User: A binder facing exposed β-strands has to satisfy backbone hydrogen-bonding groups and fit around both polar and greasy side chains. How does a 71-residue minibinder manage that on a YncE family protein from Bacillus atrophaeus?

Target: MNRTSNTVSEYIPAGAAPLGIAITPNGKLIYICNSGENSVSVIRTENNSELTKIQVGAVPYSIVITPNGNFAYVANQQSSNVYVINTQTNAVIKIIPVGLLPSGLDVSPDGQSVYVVNTNSNNISIIDTSTKTILQNVDTGQNPLWTDSYSER

Starting binder: MKIKKYENEEYIEFEAEWKKGNKKYRIFYRKYKDGKPYQRSDPEDDFTEEEYKEIEKFLEEAQKEFKKLLQ

Predicted starting complex, target first:
């Protein structure tokens, strides 16, 4: 990803869980993973200006925002955790250990669960968004999403 | 609220800390000389829902103070 103000590389994610970029439901803020510098950029859509960068874990790869817009979840592939960001303050409020190489994220329509595909642990972590803790890890066998295609697995 | 200030040739940085008993939460706001802002947070503990509400209020207050001190 370019950090320059002149160019933003765009990703065309498929499905409901775009990789590396997320927009708040009110359309005012865009969050972009900067995997090469372990940060997330927060962009104001009104004027395309960067409000701030947020320090996250190693190699942020995927990000989702809860349907009410209040929290962003960032999967950090090389630190095997998920950072929880409060979108009103852009502060990290929780760091949740998950499995190895978390690559895919999705959030349930009611906003109560975040699903984390841990590609190198062959499982999915399910996070309760109210407590921000792991409810369970569900074995998926050998075929997590990252090897064949995006989030359809 | 107690705010620590750090400054060198590259950036100015403010730090604020929320404490309750043995639990801590810290936020750092850095502004580089080229104008780029950078924020870091250390959620060093597991917090209850009530503590998260206190931290959210703390964060709003801290960020107001950071902006005031930058001007």

Model: Its fourth strand pairs with the target's Lys53 and Gln55, while a loop and helix meet the stretch from Asn86 to Ile95. All structures and binding outcomes here are computed estimates, not measurements.

User: The binder's Arg40 rests against target Gln55, and its Ser41 hydrogen-bonds to the backbone of target Val92. R40L/S41N: keep or toss?

Model: Toss; predicted binding worsens sharply, and no reliable pose emerges. Asparagine may be too long for serine's hydrogen bond, though losing arginine could matter as much.

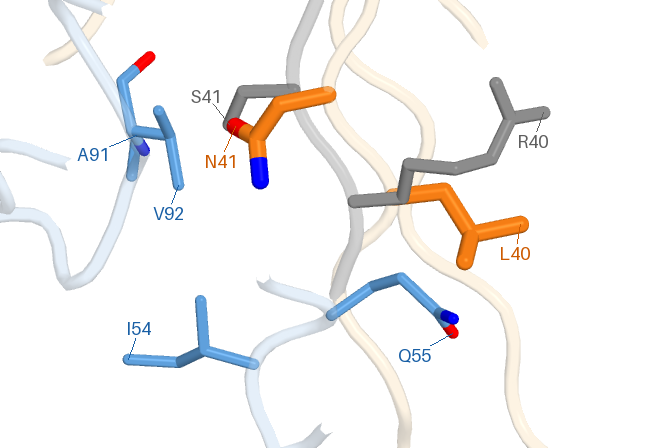
R40L/S41N near target Gln55 and Val92, with old side chains gray, new ones orange and target residues blue. In every panel, a dashed line is a polar contact in that particular model; a bond that most other predictions lack is treated as absent in the text.

User: Binder Tyr25, Tyr38 and Glu56 hydrogen-bond to the target's Val92 backbone, Gln55 and Asn86, respectively. Would Y25F/Y38L/E56F disrupt binding?

Model: No, it enhances predicted binding and becomes the current lead. Those bonds go, as does binder Pro37's backbone pairing. On the target, Phe25 now meets Ile93, Leu38 lies against Lys53 and Gln55, and Phe56 covers Phe71 and Ile93. Binder Tyr52 gains a bond to Ile93's backbone. Burying nonpolar surface plausibly outweighs the lost bonds, but the credit is shared.

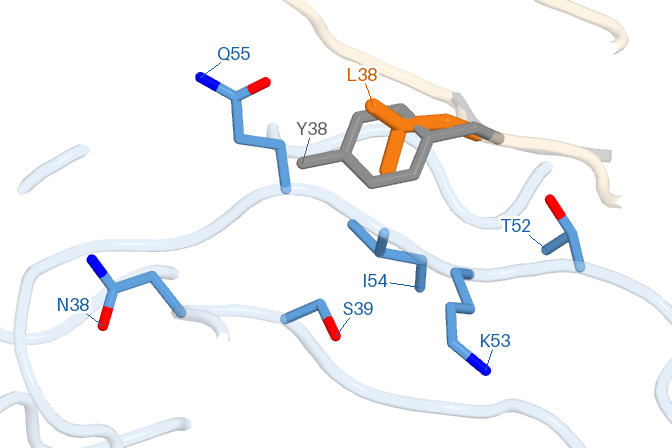
Y38L beside target Thr52, Lys53, Ile54 and Gln55.

User: Binder Gln39 pairs with target Lys53 and Gln55 and bonds to the backbone of Thr89 and Asn90; Arg40 touches Gln55. Is Q39N/R40T a gain, loss or neutral?

Model: A large predicted loss, with no dependable pose. Asparagine keeps the amide but is a carbon shorter, so it may fall short of that backbone.

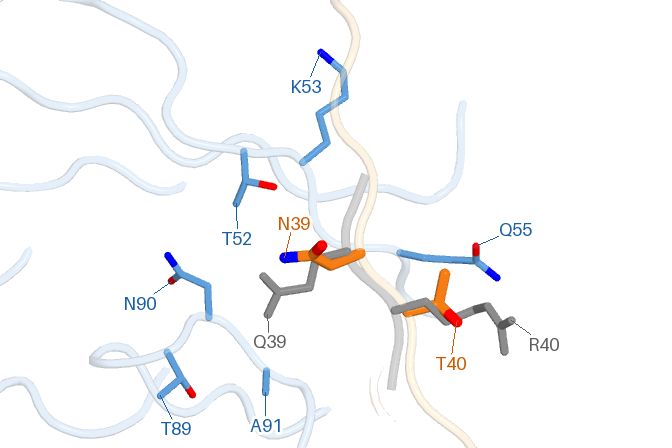
Q39N/R40T laid onto the earlier design's pose, near target Lys53, Gln55, Thr89 and Asn90.

User: Binder Pro37 sits against target Thr52, and Glu60 only grazes target Thr89. Do we keep P37T/E60L?

Model: Keep; modelled binding improves, making this the current lead. Thr37 hydrogen-bonds to the target's Leu51 backbone and Thr52, and restores pairing with Lys53. Unlike proline, threonine offers a backbone NH and a hydroxyl, which probably suit this strand edge. Leu60 still only grazes Thr89, though its contribution is not isolated. Binder Leu38 adds target Ile54, and Phe56 shifts from Phe71 and Ile93 toward Gln88 and Thr89.

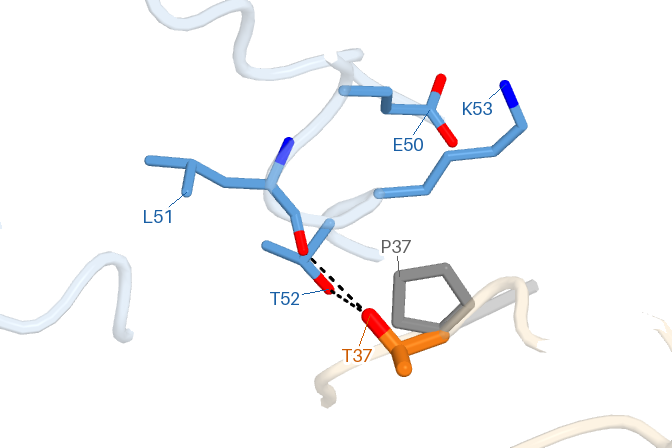
P37T alongside target Glu50, Leu51, Thr52 and Lys53.

User: Neither Phe47 nor Glu65 of the binder touches the target consistently. Would F47Y/E65K disturb binding?

Model: No, binding is predicted to improve, and this becomes the current lead. Tyr47 just brushes target Ile93 and Lys65 makes no lasting contact, so the contacts leave the gain unexplained.

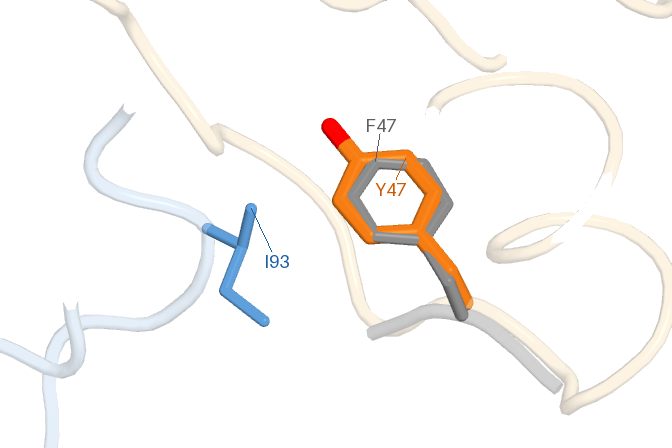
F47Y near target Ile93.

User: Binder Arg40 touches target Gln55, Tyr52 covers Ile93 and bonds to its backbone, and Gln63 bonds to Thr89's backbone. How would you label R40M/Y52K/Q63N?

Model: A large computed loss, without a credible pose. Removing the aromatic ring and shortening the amide could both loosen the helix's hold, and the arginine is gone too.

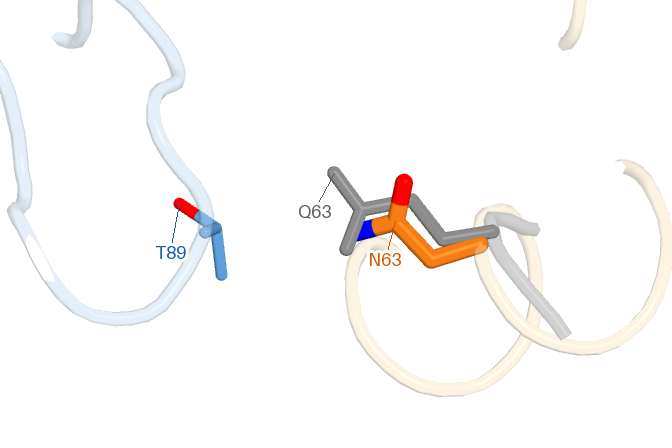
Q63N laid onto the earlier design's pose, near target Thr89.

User: R40S/Y52V replaces the same binder residues facing target Gln55 and Ile93. Keep or toss?

Model: Toss; predicted binding plainly worsens. Ser40 still touches Gln55, but Val52 loses steady contact with the target. Valine probably lacks the reach, and has no hydroxyl to offer Ile93's backbone.

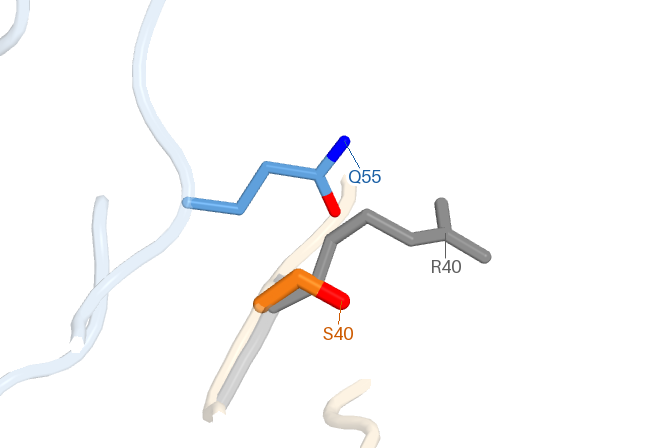
R40S beside target Gln55.

User: Binder Thr37 bonds along target Leu51 to Lys53, and Gln39 links that strand to the Thr89 and Asn90 backbone. Would T37D/Q39M disrupt binding?

Model: Yes, severely, in the prediction. Asp37 merely rests on target Thr52, and binder Leu38 loses Ile54. Met39 keeps the strand pairing and touches Asn90, but cannot replace the amide's bonds. Backbone pairing at 39 therefore seems insufficient by itself.

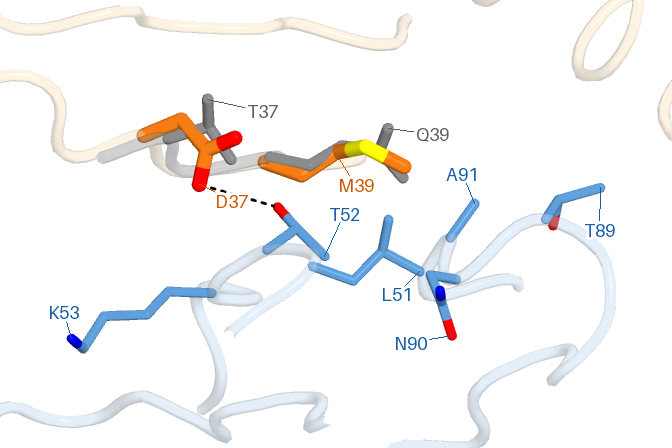
T37D/Q39M near target Leu51, Thr52, Lys53, Thr89 and Asn90.

User: Binder Phe25 leans on target Ile93, and Gln39 makes those bridging bonds. Is F25Q/Q39G a gain, loss or neutral?

Model: A heavy predicted loss, with no trustworthy pose. Glycine removes the bridging side chain and tends to destabilize strands, while glutamine is probably a poor partner for isoleucine.

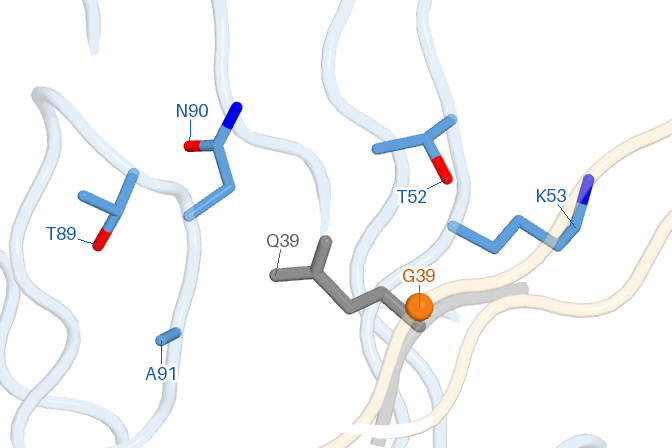
Q39G laid onto the earlier design's pose, near target Lys53, Thr89 and Asn90.

User: Binder Arg40 meets target Gln55, and Leu59 nestles against Thr89 and Ala91. Keep or toss R40G/L59E?

Model: Toss; expected binding falls steeply, and the pose is uncertain. Glutamate would put a charge against methyl groups, a likely burial penalty, and glycine may also loosen the strand.

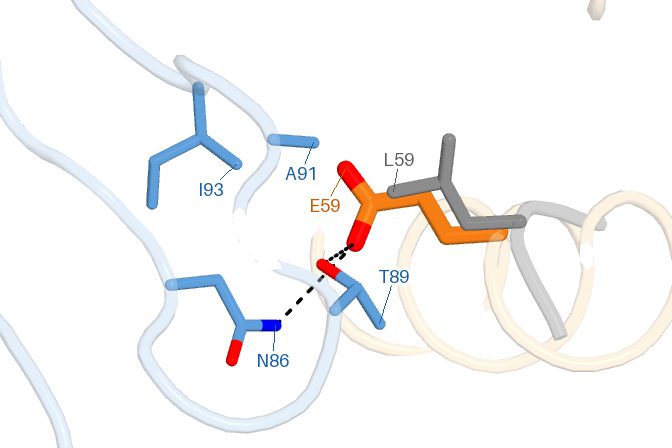
L59E near target Asn86, Thr89, Ala91 and Ile93.

User: Binder Leu38 spans target Lys53 to Gln55, and Pro43 fits against Val92 through Ile95. Would L38A/P43Y disrupt binding?

Model: Yes, predicted binding suffers badly, and no convincing pose remains. Alanine offers less packing surface, while tyrosine may crowd a spot that suits compact, rigid proline.

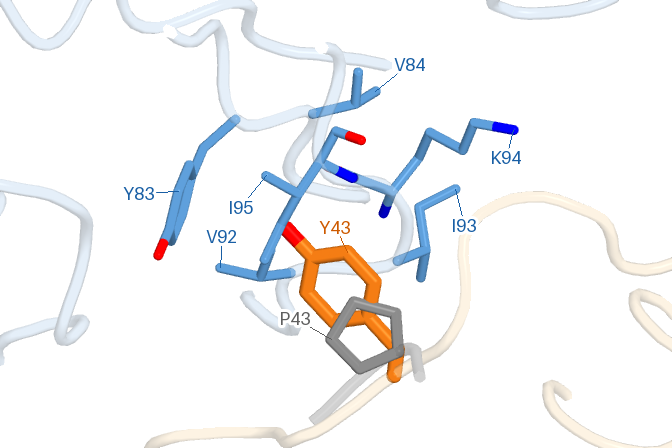
P43Y laid onto the earlier design's pose, near target Val92, Ile93, Lys94 and Ile95.

User: Binder Phe25 contacts target Ile93, and Gln63 bonds to Thr89's backbone. Which label fits F25W/Q63W?

Model: Loss, and a large one by prediction, with no settled pose. The indole rings may be too bulky here, and position 63 gives up its amide.

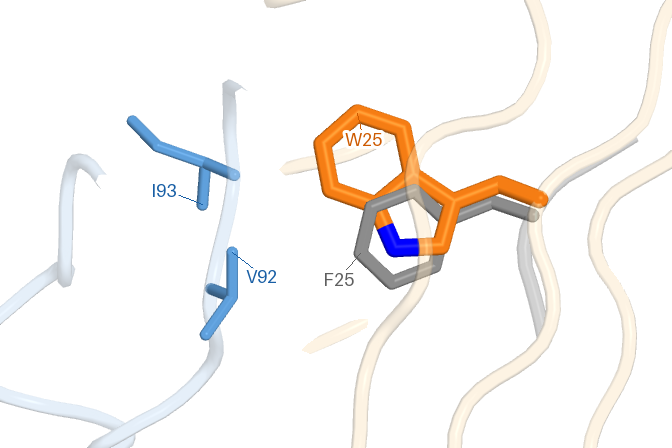
F25W near target Val92 and Ile93.

User: Binder Leu38 and Gln39 line the target strand around Lys53, while Phe56 covers Asn86, Gln88 and Thr89. L38Y/Q39Y/F56S: keep or toss?

Model: Toss; modelled binding is much worse. Tyr38 bonds to target Glu37 and touches Lys53, but loses Ile54 and Gln55. Tyr39 keeps the pairing and meets Thr52, but drops the bonds to Thr89 and Asn90. Ser56 barely reaches Asn86 and Thr89. Both bridging and packing appear to suffer.

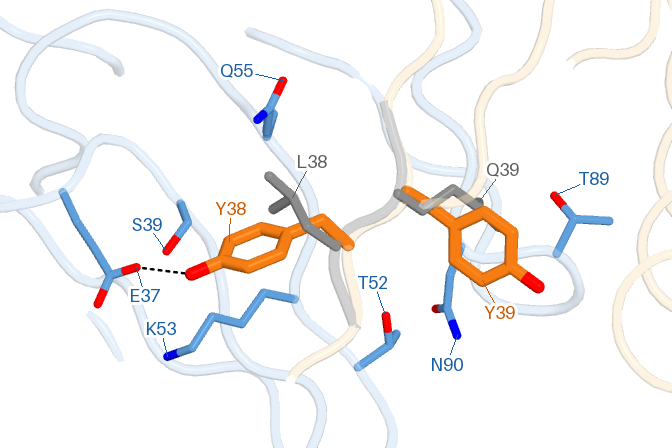
L38Y/Q39Y near target Glu37, Thr52, Lys53, Gln55, Thr89 and Asn90.

User: Binder Phe56 and Leu59 both touch target Thr89, along with its neighbours. Would F56Y/L59V disrupt binding?

Model: No, predicted binding looks about the same, so the current lead stands. On the target, Tyr56 covers Gln88 and Thr89, and Val59 keeps Thr89 and Ala91. Binder Ser41 gains packing on Ala91 and Val92, while Phe25 loses Ile93 and Tyr52 loses its bond there. Keeping a ring and a nonpolar side chain seems adequate.

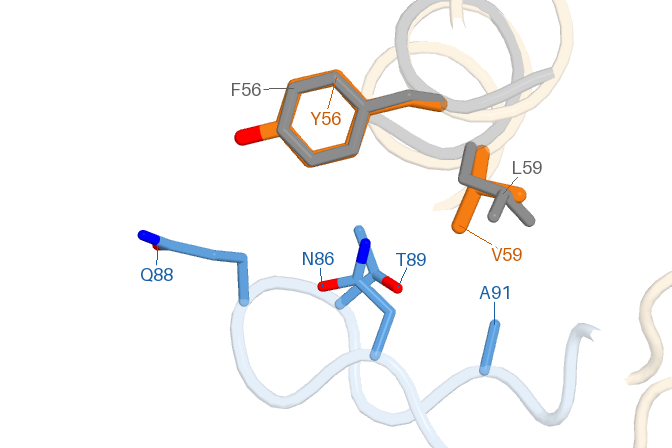
F56Y/L59V near target Asn86, Gln88, Thr89 and Ala91.

User: L38Y/Q39Y again replaces the binder's packing and bridging residues along target Lys53 to Gln55, but leaves Phe56. Gain, loss or neutral?

Model: A large predicted loss, this time without a reliable pose, so the earlier drop did not require F56S. The starting binder accommodated Tyr38, which makes Q39Y the likelier cause.

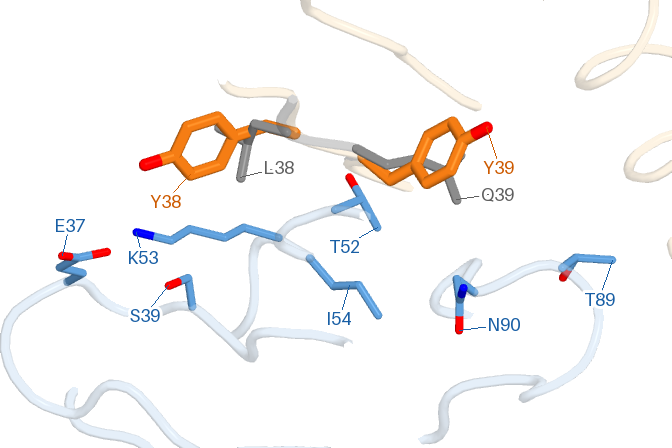
L38Y/Q39Y near target Glu37, Thr52, Lys53, Thr89 and Asn90.

User: Binder Phe25 touches target Ile93, Arg40 touches Gln55, and Phe56 covers Asn86, Gln88 and Thr89. Keep or toss F25M/R40K/F56L?

Model: Toss; computed binding is plainly weaker. Met25 and Lys40 retain their partners, but Leu56 only skims Asn86. Binder Ser41 gains packing on target Ala91 and Val92, and Leu60 on Gln88, apparently without compensating. Position 56 may need a ring's breadth.

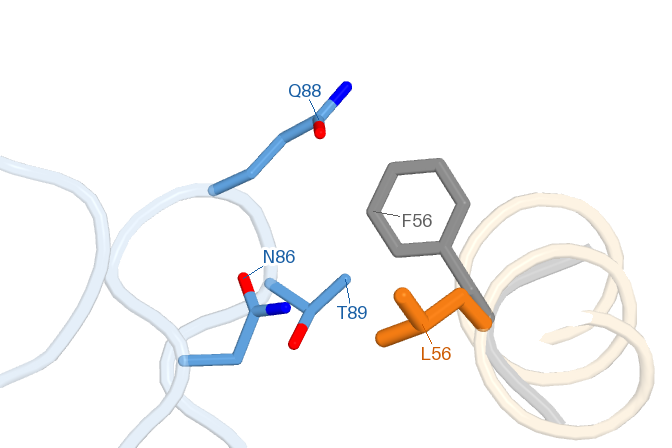
F56L near target Asn86, Gln88 and Thr89.

User: Which design comes out best, and what does this target want?

Model: The best carries Y25F/P37T/Y38L/F47Y/E56F/E60L/E65K, with a confidently modelled interface and far better predicted binding than the start.

Final binder: MKIKKYENEEYIEFEAEWKKGNKKFRIFYRKYKDGKTLQRSDPEDDYTEEEYKEIFKFLLEAQKKFKKLLQ

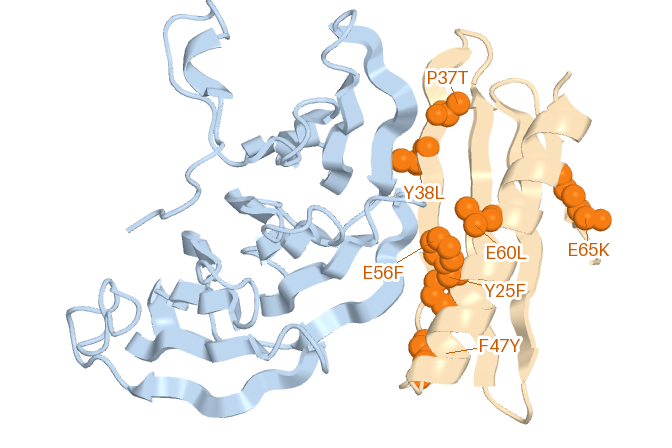
The final complex, with the target pale blue, the binder pale orange and side chains that differ from the start as orange spheres.

Model: The predictions favor a binder strand paired along target Leu51 to Gln55, with hydrogen-bonding threonine at 37, leucine packing at 38, and glutamine at 39 reaching the Thr89 and Asn90 backbone. Every variant replacing Gln39 or Arg40 fares worse, although each also carries other substitutions.

Along target Val92 to Ile95, they favor the binder's small, polar Ser41, compact Pro43, and Phe25 and Tyr52 against Ile93. Binder Asp46 forms a salt bridge to target Lys94, but its importance is untested. Around target Thr89, the binder's helix does best with an aromatic ring at 56, a nonpolar side chain at 59 and glutamine at 63.

They argue against glycine in the pairing strand, charge at 37 or 59, small residues at 38, 52 or 56, tyrosine at 43, and tryptophan at 25 or 63, with the caution that none of these appears alone.